Student: The target is a bacterial ApaG domain-containing protein.

Target sequence: METRPNYVIKRPLSNTANGLRVTVDRLVHQPDVLTSPDRPHCFAYHITIHNDGDDQVTIRGRKWVVTEASGEVTAVEGDGVVGEFPEISAGEHFSYNSFHVIRSNRAMAEGSYLGINENGAPVVVRIPPFELVVPEPDIGYC

Starting binder: MYKIGQKFILKIGDIEIEPIFIENEGLLAIKVTIRRIEGNKATILKIYVFPISDVLTKFLEENIPKEQLEAVKKAIEELLKQ

Modelled complex:
């Protein structure tokens, strides 16, 4: 895969827990997306949740914490993922993208998913932490 | 110029399109859901979220299969005119 200037990570990030494997497949700076003036930097993230376990898992919630270089923190917690409750059969996966908007040129994103397996037991998996870094201009001066 | 609600859902095989508001980010977006349909059961495989922006067409072209692209673009255009 050819690396484009707006791709922030060079290879997927991964974390595994409780039979779930979360990969951050792509992170893309989106300079052409118009955002509010106070948070001008948009990043699209692409995630796959793999069910490497033996039981079906329904994703019930997510949590995100984004920490700006300034120290400002934005935390989000809620039901589902992008308005849905994906049911992921054993050996299957679910993929989605969404985005974060930030004020600073750099921030750290971290989070987790909460699922319930078919036996009613909760499962939690962390999202691999990743930086949201506005790329420096390609023309080479400051 | 945009009405929030379920005014349009395009169901062409395994693709559905819905406008959403991403409250945490303060952004209007188009949610595209891809399902695998097996009899009466539908399983969500993938969700794309595209911010409504000048580059929306480019995002659609990069992610939506070519055979469905024109129908999806037309449906989104009609949705955004409301």
């Amino acid at each position: 895969m050819e690396t484009r200037p707006n791709y922030v990570i060079k290879r997927p990030l991964s974390n595994t827990a409780n039979g779930l494997r979360v990969t951050v497949d792509r992170l893309v700076h989106q300079p052409d997306v118009l955002t509010s003036p106070d948070r001008p930097h948009c990043f699209a993230y692409h995630i796959t949740i793999h069910n490497d376990g033996d039981d079906q898992v329904t994703i019930r919630g997510r949590k995100w914490v984004v920490t700006e270089a300034s120290g400002e923190v934005t935390a989000v917690e809620g039901d589902g993922v992008v308005g849905e409750f994906p049911e992921i059969s054993a050996g299957e996966h679910f993929s989605y993208n969404s985005f974060h908007v930030i004020r600073s040129n750099r921030a750290m994103a971290e989070g987790s998913y909460l699922g319930i397996n078919e036996n009613g037991a909760p499962v939690v998996v962390r999202i691999p932490p990743f930086e949201l870094v506005v790329p420096e201009p390609d023309i080479g001066y400051c | 110029m945009y009405k929030i609600g379920q005014k349009f859902i395009l169901k062409i095989g395994d693709i559905e399109i819905e406008p959403i508001f991403i409250e945490n980010e303060g952004l209007l977006a188009i949610k595209v859901t891809i399902r695998r349909i097996e009899g009466n059961k539908a399983t969500i495989l993938k969700i794309y979220v595209f911010p409504i922006s000048d580059v929306l067409t480019k995002f659609l072209e990069e992610n939506i299969p070519k055979e469905q692209l024109e129908a999806v673009k037309k449906a989104i255009e009609e949705l955004l005119k409301q």

Tutor: Every structure and outcome here comes from comparing computed predictions, not from measurement.

Student: What does F59Y do in the binder's first helix?

Tutor: It outperforms the starting design in silico and becomes the baseline. Like Phe59, Tyr59 rests against the target's Gln30 and Val33. The added hydroxyl may suit this partly polar spot, though no new hydrogen bond appears.

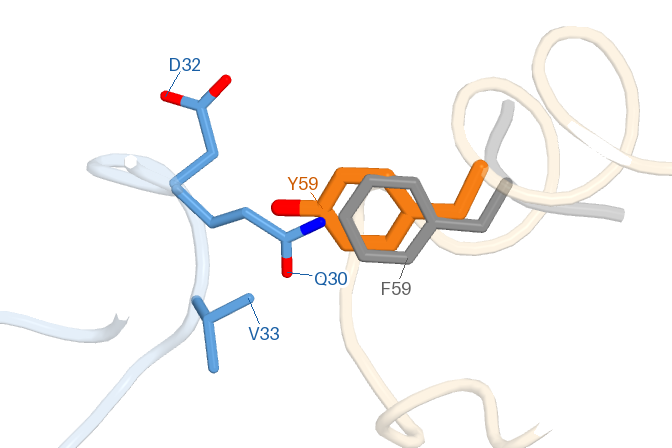
F59Y is shown with the old side chain gray, the new one orange, and target residues Gln30, Asp32 and Val33 blue. Here and below, any dashes link polar atoms that lie close in one sampled model; the text counts only contacts that most of the models share.

Student: What about P65D, in a binder loop?

Tutor: This design underperforms the baseline and is dropped. Neither Pro65 nor Asp65 keeps hold of the target, so contacts don't explain it. Proline's rigidity may help shape the loop.

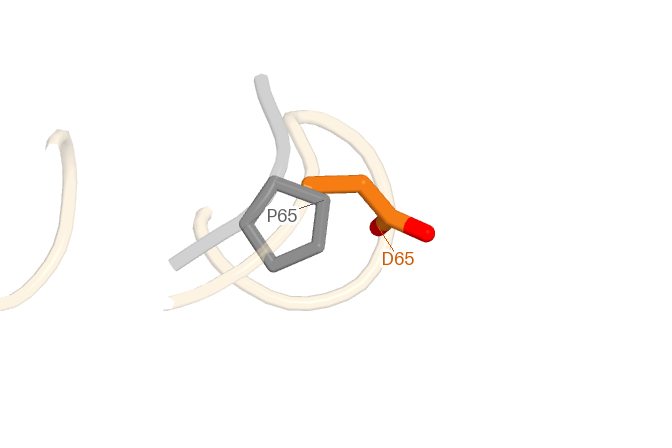
P65D is shown with no target residue close enough to draw.

Student: And L45M, on the binder's fourth strand?

Tutor: It comes out level, so Leu45 stays. Both residues form a backbone hydrogen bond with the target's Ser95, a pairing that needs no particular side chain.

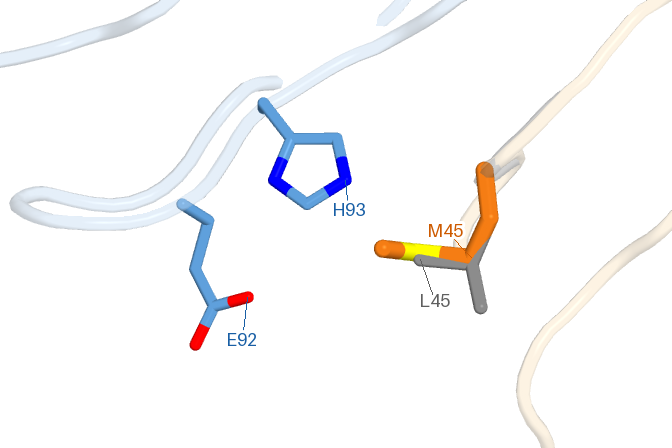
L45M is shown near target residues Glu92 and His93.

Student: How does V49L fare on that strand?

Tutor: It ties with the baseline and isn't kept. Leu49 retains valine's backbone bond to the target's Asn97 and its contact with Phe99, while also reaching Val82 and Ser98. The binder's Lys46 loses touch with target Ser95, which may offset the extra packing.

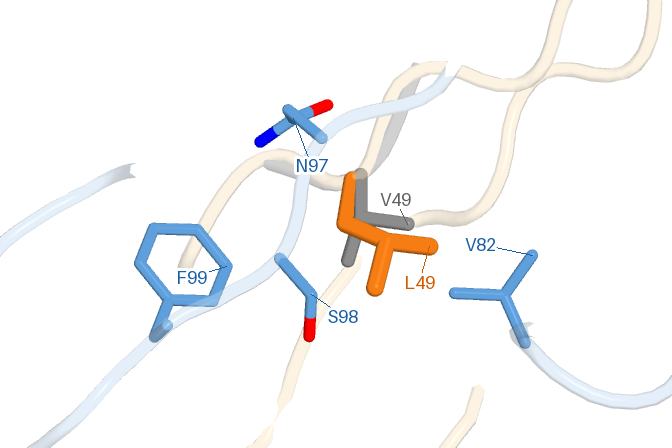
V49L is shown with target residues Val82, Asn97, Ser98 and Phe99.

Student: What happens next door with Y48R?

Tutor: The replacement underperforms in silico. Tyr48 only grazes the target's Asn97, whereas Arg48 hydrogen-bonds to it. However, the binder's Val55 loses target Asp32, and its Tyr59 loses target Gln30 and Val33. The new bond seems not to repay those losses.

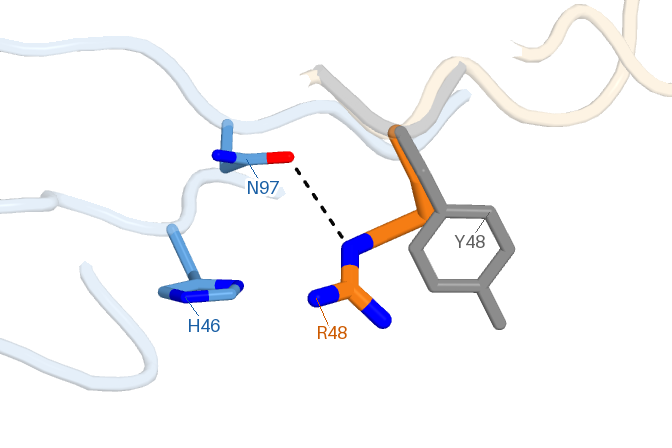
Y48R is shown beside target residues His46 and Asn97.

Student: What does N63F do in the binder's first helix?

Tutor: It makes no appreciable difference. Asn63 hydrogen-bonds to the target's Arg26, while Phe63 lies against Arg26 and His46, and the binder's Tyr59 loses target Val33. Exchanging a polar bond for ring packing looks like an even trade, and Asn63 stays.

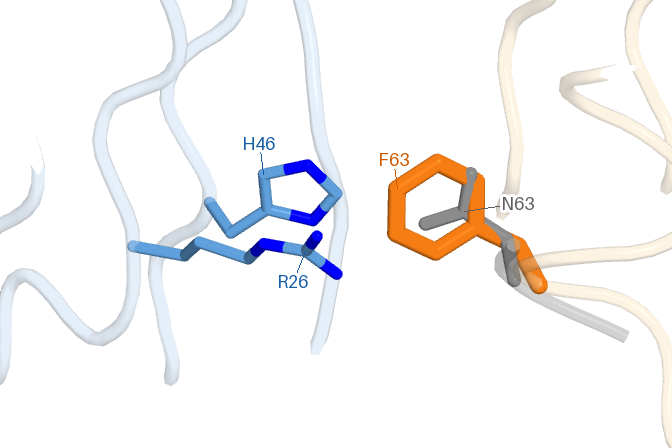
N63F is shown with target residues Arg26 and His46.

Student: How about R36T, on the binder's third strand?

Tutor: That design underperforms by a wide margin. Arg36 forms a salt bridge with the target's Glu92, but short, uncharged Thr36 makes no lasting contact. Losing the charge pair is the likely cost.

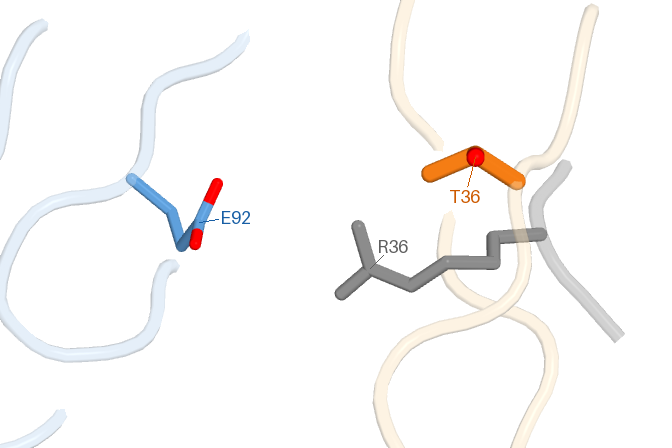
R36T is shown with target residue Glu92.

Student: And E38D, further along that strand?

Tutor: It strongly outperforms the baseline in silico, so the new baseline carries F59Y and E38D. Neither Glu38 nor the shorter Asp38 has a stable target contact, but the binder settles differently. Its Asn24 gains contact with target Phe99, its Glu25 hydrogen-bonds to target His100, and its Leu27 meets target Thr35. Meanwhile, binder residues Ile22, Asn24 and Glu25 give up packing against target Phe99, Val76 and Val101, respectively. The benefit presumably comes from this repositioning, though the contacts don't show why a shorter acid causes it.

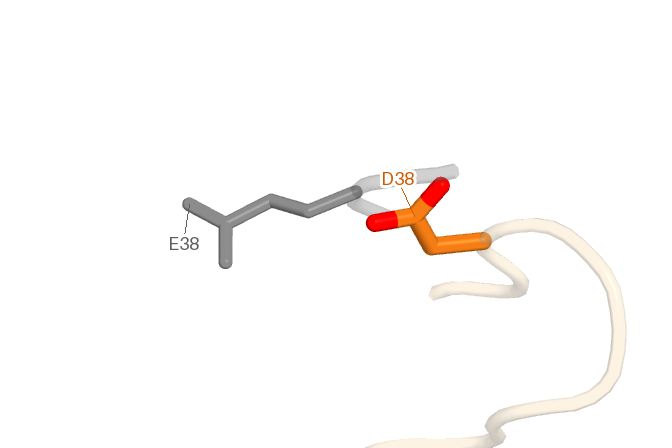
E38D is shown with no target residue close enough to draw.

Student: What does N63M do on this baseline?

Tutor: The two designs are about even. Here the binder's Asn63 hydrogen-bonds to target His46 and, through its backbone, to target Asn97. Met63 instead touches the target's Ala44. As with phenylalanine, nonpolar contact seems to replace polar bonds without a net gain.

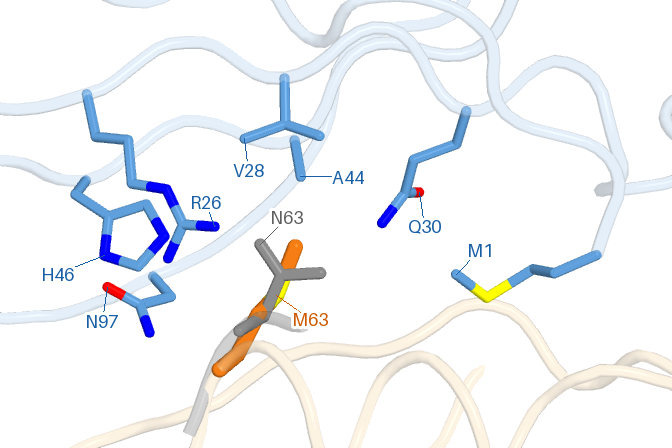
N63M is shown among target residues including Arg26, Ala44, His46 and Asn97.

Student: What about I47M, on the binder's fourth strand?

Tutor: It matches the baseline, and Ile47 stays. Both side chains touch the target's Val81 and Glu84, and the backbone pairing with Asn97 holds. Methionine exchanges target Phe94 for Val82 and Tyr96, suggesting that this patch accepts either hydrophobic shape.

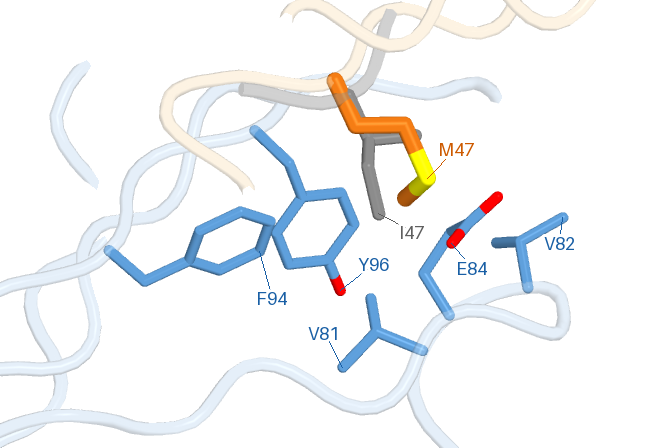
I47M is shown with target residues Val81, Val82, Glu84, Phe94 and Tyr96.

Student: How does V49F compare?

Tutor: It underperforms heavily in silico. Phe49 keeps a backbone bond to the target's Asn97 and still touches Ser98 and Phe99, but loses valine's contact with Val82. The binder's Ile47 gains contacts with target Val82 and Ser95, yet its Glu25 lets go of target Phe99 and His100. Since leucine is tolerated on the earlier baseline, the rigid ring may simply be too bulky.

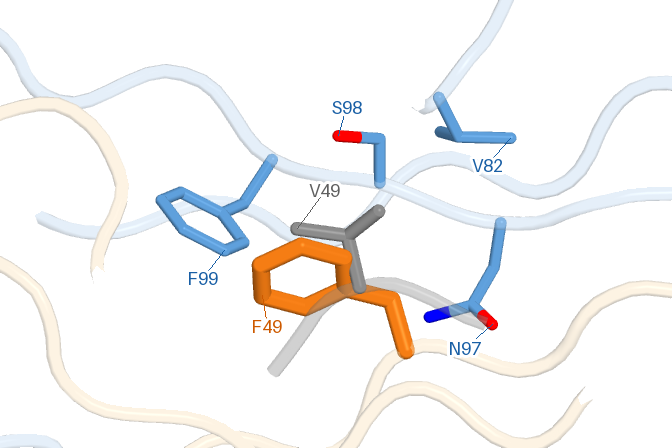
V49F is shown with target residues Val82, Asn97, Ser98 and Phe99.

Student: And E61I, in the binder's first helix?

Tutor: The baseline far outperforms it. Neither Glu61 nor Ile61 engages the target steadily, yet the binder moves. Its Asn24, Glu25 and Leu27 lose the contacts that came with E38D and lean on the target's Val76 and Val101 instead. Isoleucine may suit this helix less well, making the effect indirect.

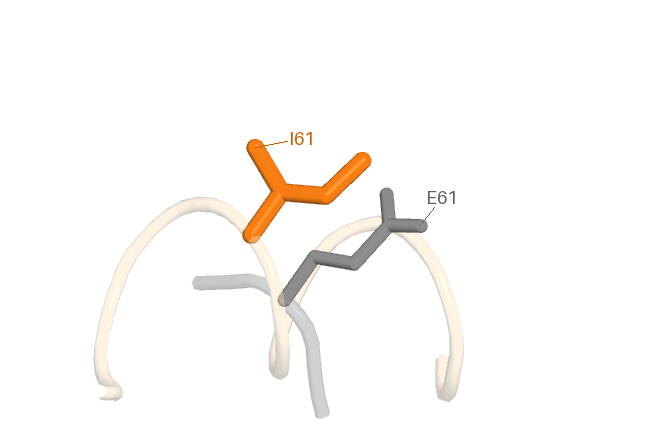
E61I is shown with no target residue close enough to draw.

Student: What does G26S do in the loop between the binder's second and third strands?

Tutor: This replacement underperforms sharply. Gly26 just brushes the target's Arg39, and Ser26 has no persistent contact. The binder shifts: its Asn24 and Ala29 leave target Phe99, and its Glu25 loses the bond to target His100. Regained contacts, including binder Arg36's salt bridge with target Glu92, don't compensate. The turn may need backbone angles that glycine adopts most easily.

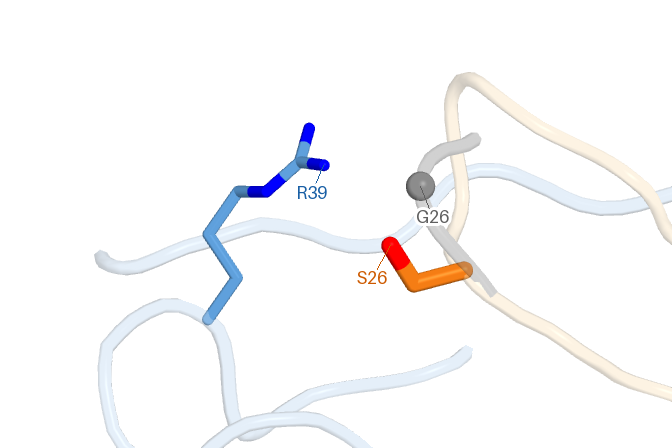
G26S is shown near target residue Arg39.

Student: How about E62M, in the first helix?

Tutor: In silico, it greatly underperforms. The binder's Glu62 has a backbone hydrogen bond with target Arg26, whereas Met62 holds nothing steadily. The binder's Lys31 and Thr33 also lose packing against target Glu84, and Thr33 loses its hydrogen bond there. An acid near the arginine may help align the wider interface.

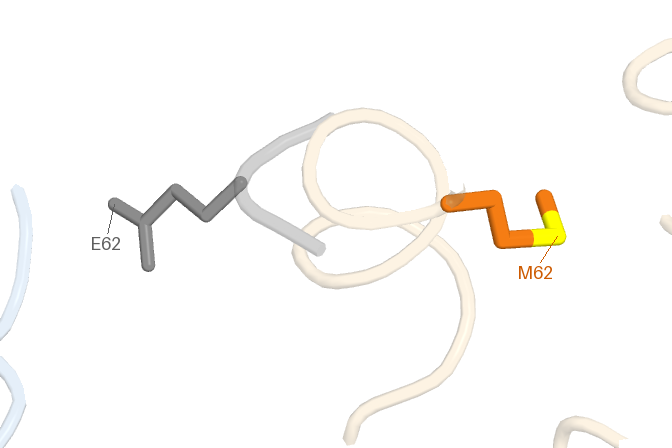
E62M is shown with the old binder laid onto the new pose and no target residue close enough to draw.

Student: What comes of I22V, on the binder's second strand?

Tutor: Essentially no change, so Ile22 stays. It only skims the target's Val82, so valine probably has little to lose by falling short. Elsewhere, the binder's Lys46 gains a hydrogen bond to target His46, while its Asn63 loses bonds to target His46 and Asn97.

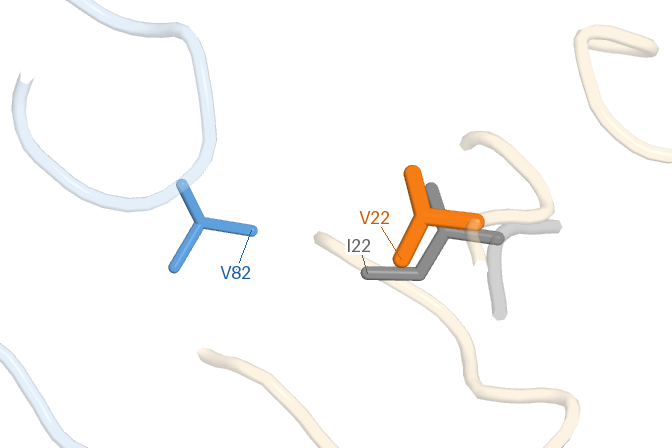
I22V is shown near target residue Val82.

Student: And V49D?

Tutor: It performs on a par with the baseline and isn't adopted. Asp49 preserves valine's contacts with the target's Val82, Ser98 and Phe99 and the backbone pairing with Asn97. It adds a hydrogen bond to Ser98, which may offset the cost of placing a charge there. Taken with leucine and phenylalanine, this suggests that size matters more than polarity at this position.

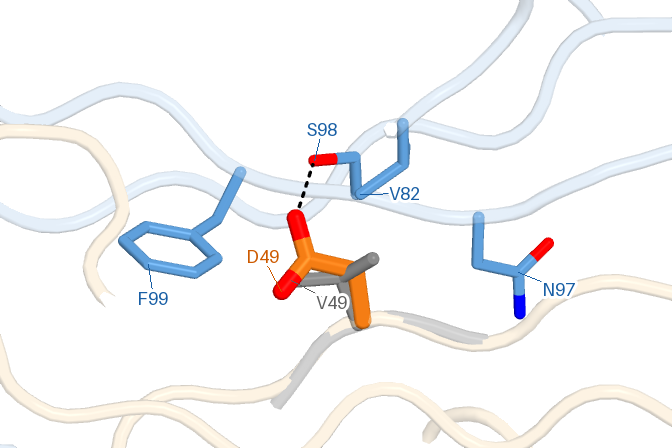
V49D is shown with target residues Val82, Asn97, Ser98 and Phe99.

Student: What about E25Q, in the binder loop that holds Gly26?

Tutor: The result is a tie, and Glu25 stays. Glutamate lies against the target's Phe99 and His100 and hydrogen-bonds to His100 and the backbone of Val101. Gln25 has only a backbone bond with target Arg39. The contacts don't explain why losing so much costs so little.

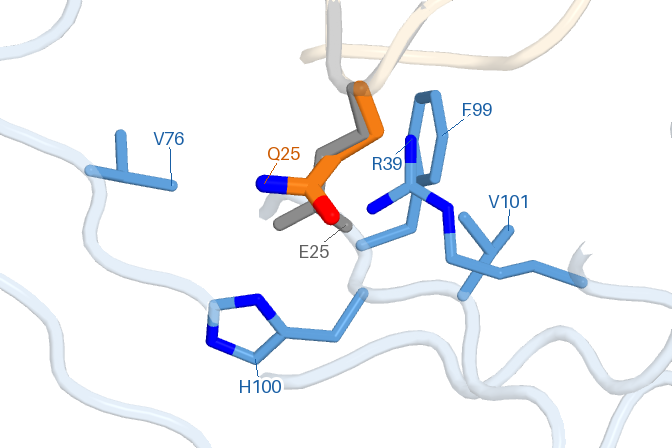
E25Q is shown with target residues Arg39, Val76, Phe99, His100 and Val101.

Student: How does F50Y do on the binder's fourth strand?

Tutor: It neither outperforms nor underperforms, so Phe50 stays. Both rings sit at the fringe of the target's Phe99, with tyrosine also grazing Asn97. Changes elsewhere seem to balance out: for example, binder Asn24 gains a hydrogen bond to target Ser98, while binder Asn63 loses its bond to target Asn97.

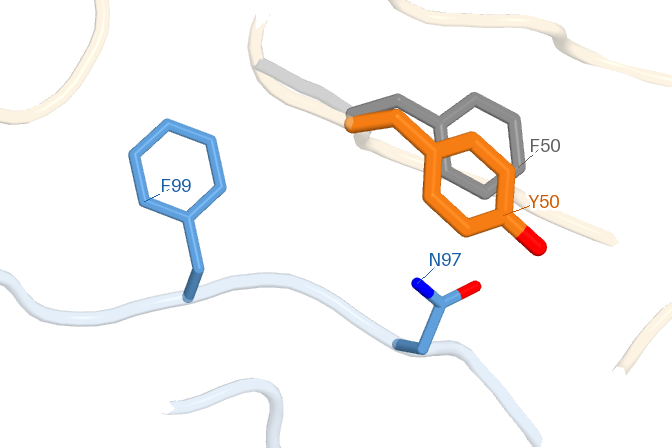
F50Y is shown beside target residues Asn97 and Phe99.

Student: And V55K, in the loop before the binder's first helix?

Tutor: It underperforms severely in silico. Val55 nestles against the target's Asp32 and Val33. Lys55 makes a salt bridge with Asp32 but loses Val33, and the binder shifts, giving up the contacts gained with E38D. Compact hydrophobic packing appears to be worth more here than a charge pair.

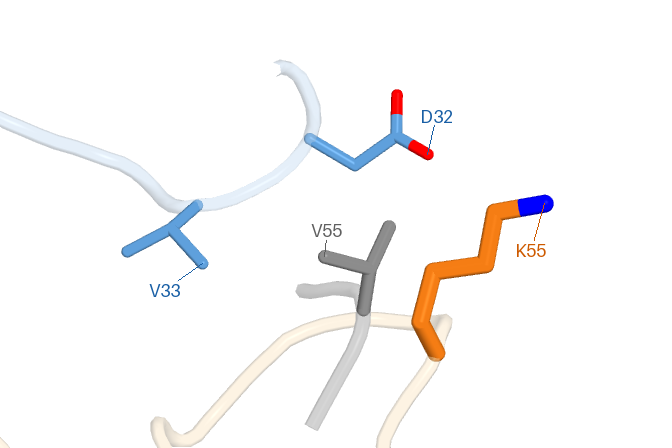
V55K is shown with target residues Asp32 and Val33.

Student: Which design is best overall?

Tutor: The one carrying F59Y and E38D, which far outperforms the start in silico and has a confidently predicted interface.

Its sequence: MYKIGQKFILKIGDIEIEPIFIENEGLLAIKVTIRRIDGNKATILKIYVFPISDVLTKYLEENIPKEQLEAVKKAIEELLKQ

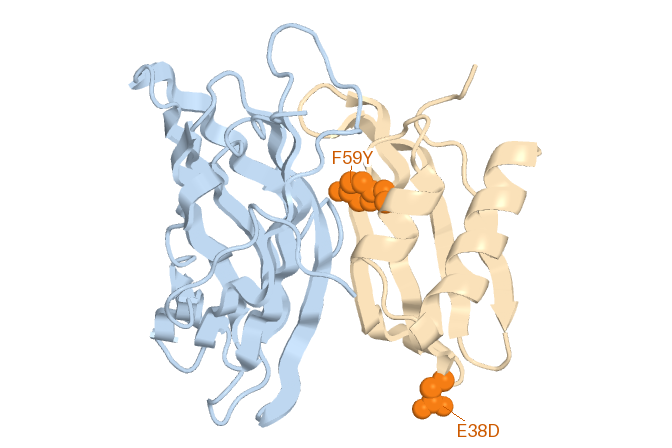
The whole final complex is shown with the target pale blue, the binder pale orange, and the side chains from E38D and F59Y as orange spheres.

Student: So what does this target want from a binder?

Tutor: The predictions favor a binder strand that pairs with the backbone of target Asn97 through positions 47 and 49. Position 47 suits a hydrophobic side chain, isoleucine or methionine, against target Val81. Position 49 accepts valine, leucine or aspartate, but not phenylalanine.

Around that strand, the binder's Asn24, Glu25, Leu27, Ala29 and Pro51 surround target Phe99, although glutamine serves equally at 25. The binder's basic Lys31 and Arg35, with polar Thr33, meet target Glu84. Compact Val55 and aromatic Tyr59 on the binder cover the target loop around Val33, while binder position 63 tolerates polar or nonpolar residues.

The predictions also favor keeping the binder's Gly26, Asp38, Glu61 and Pro65, despite little or no direct contact, along with Glu62 and Arg36, although Arg36's salt bridge is absent from the final pose. They argue against adding a hydrogen bond or salt bridge at the expense of existing packing, as in Y48R and V55K, and against assuming that a residue off the interface is free to change.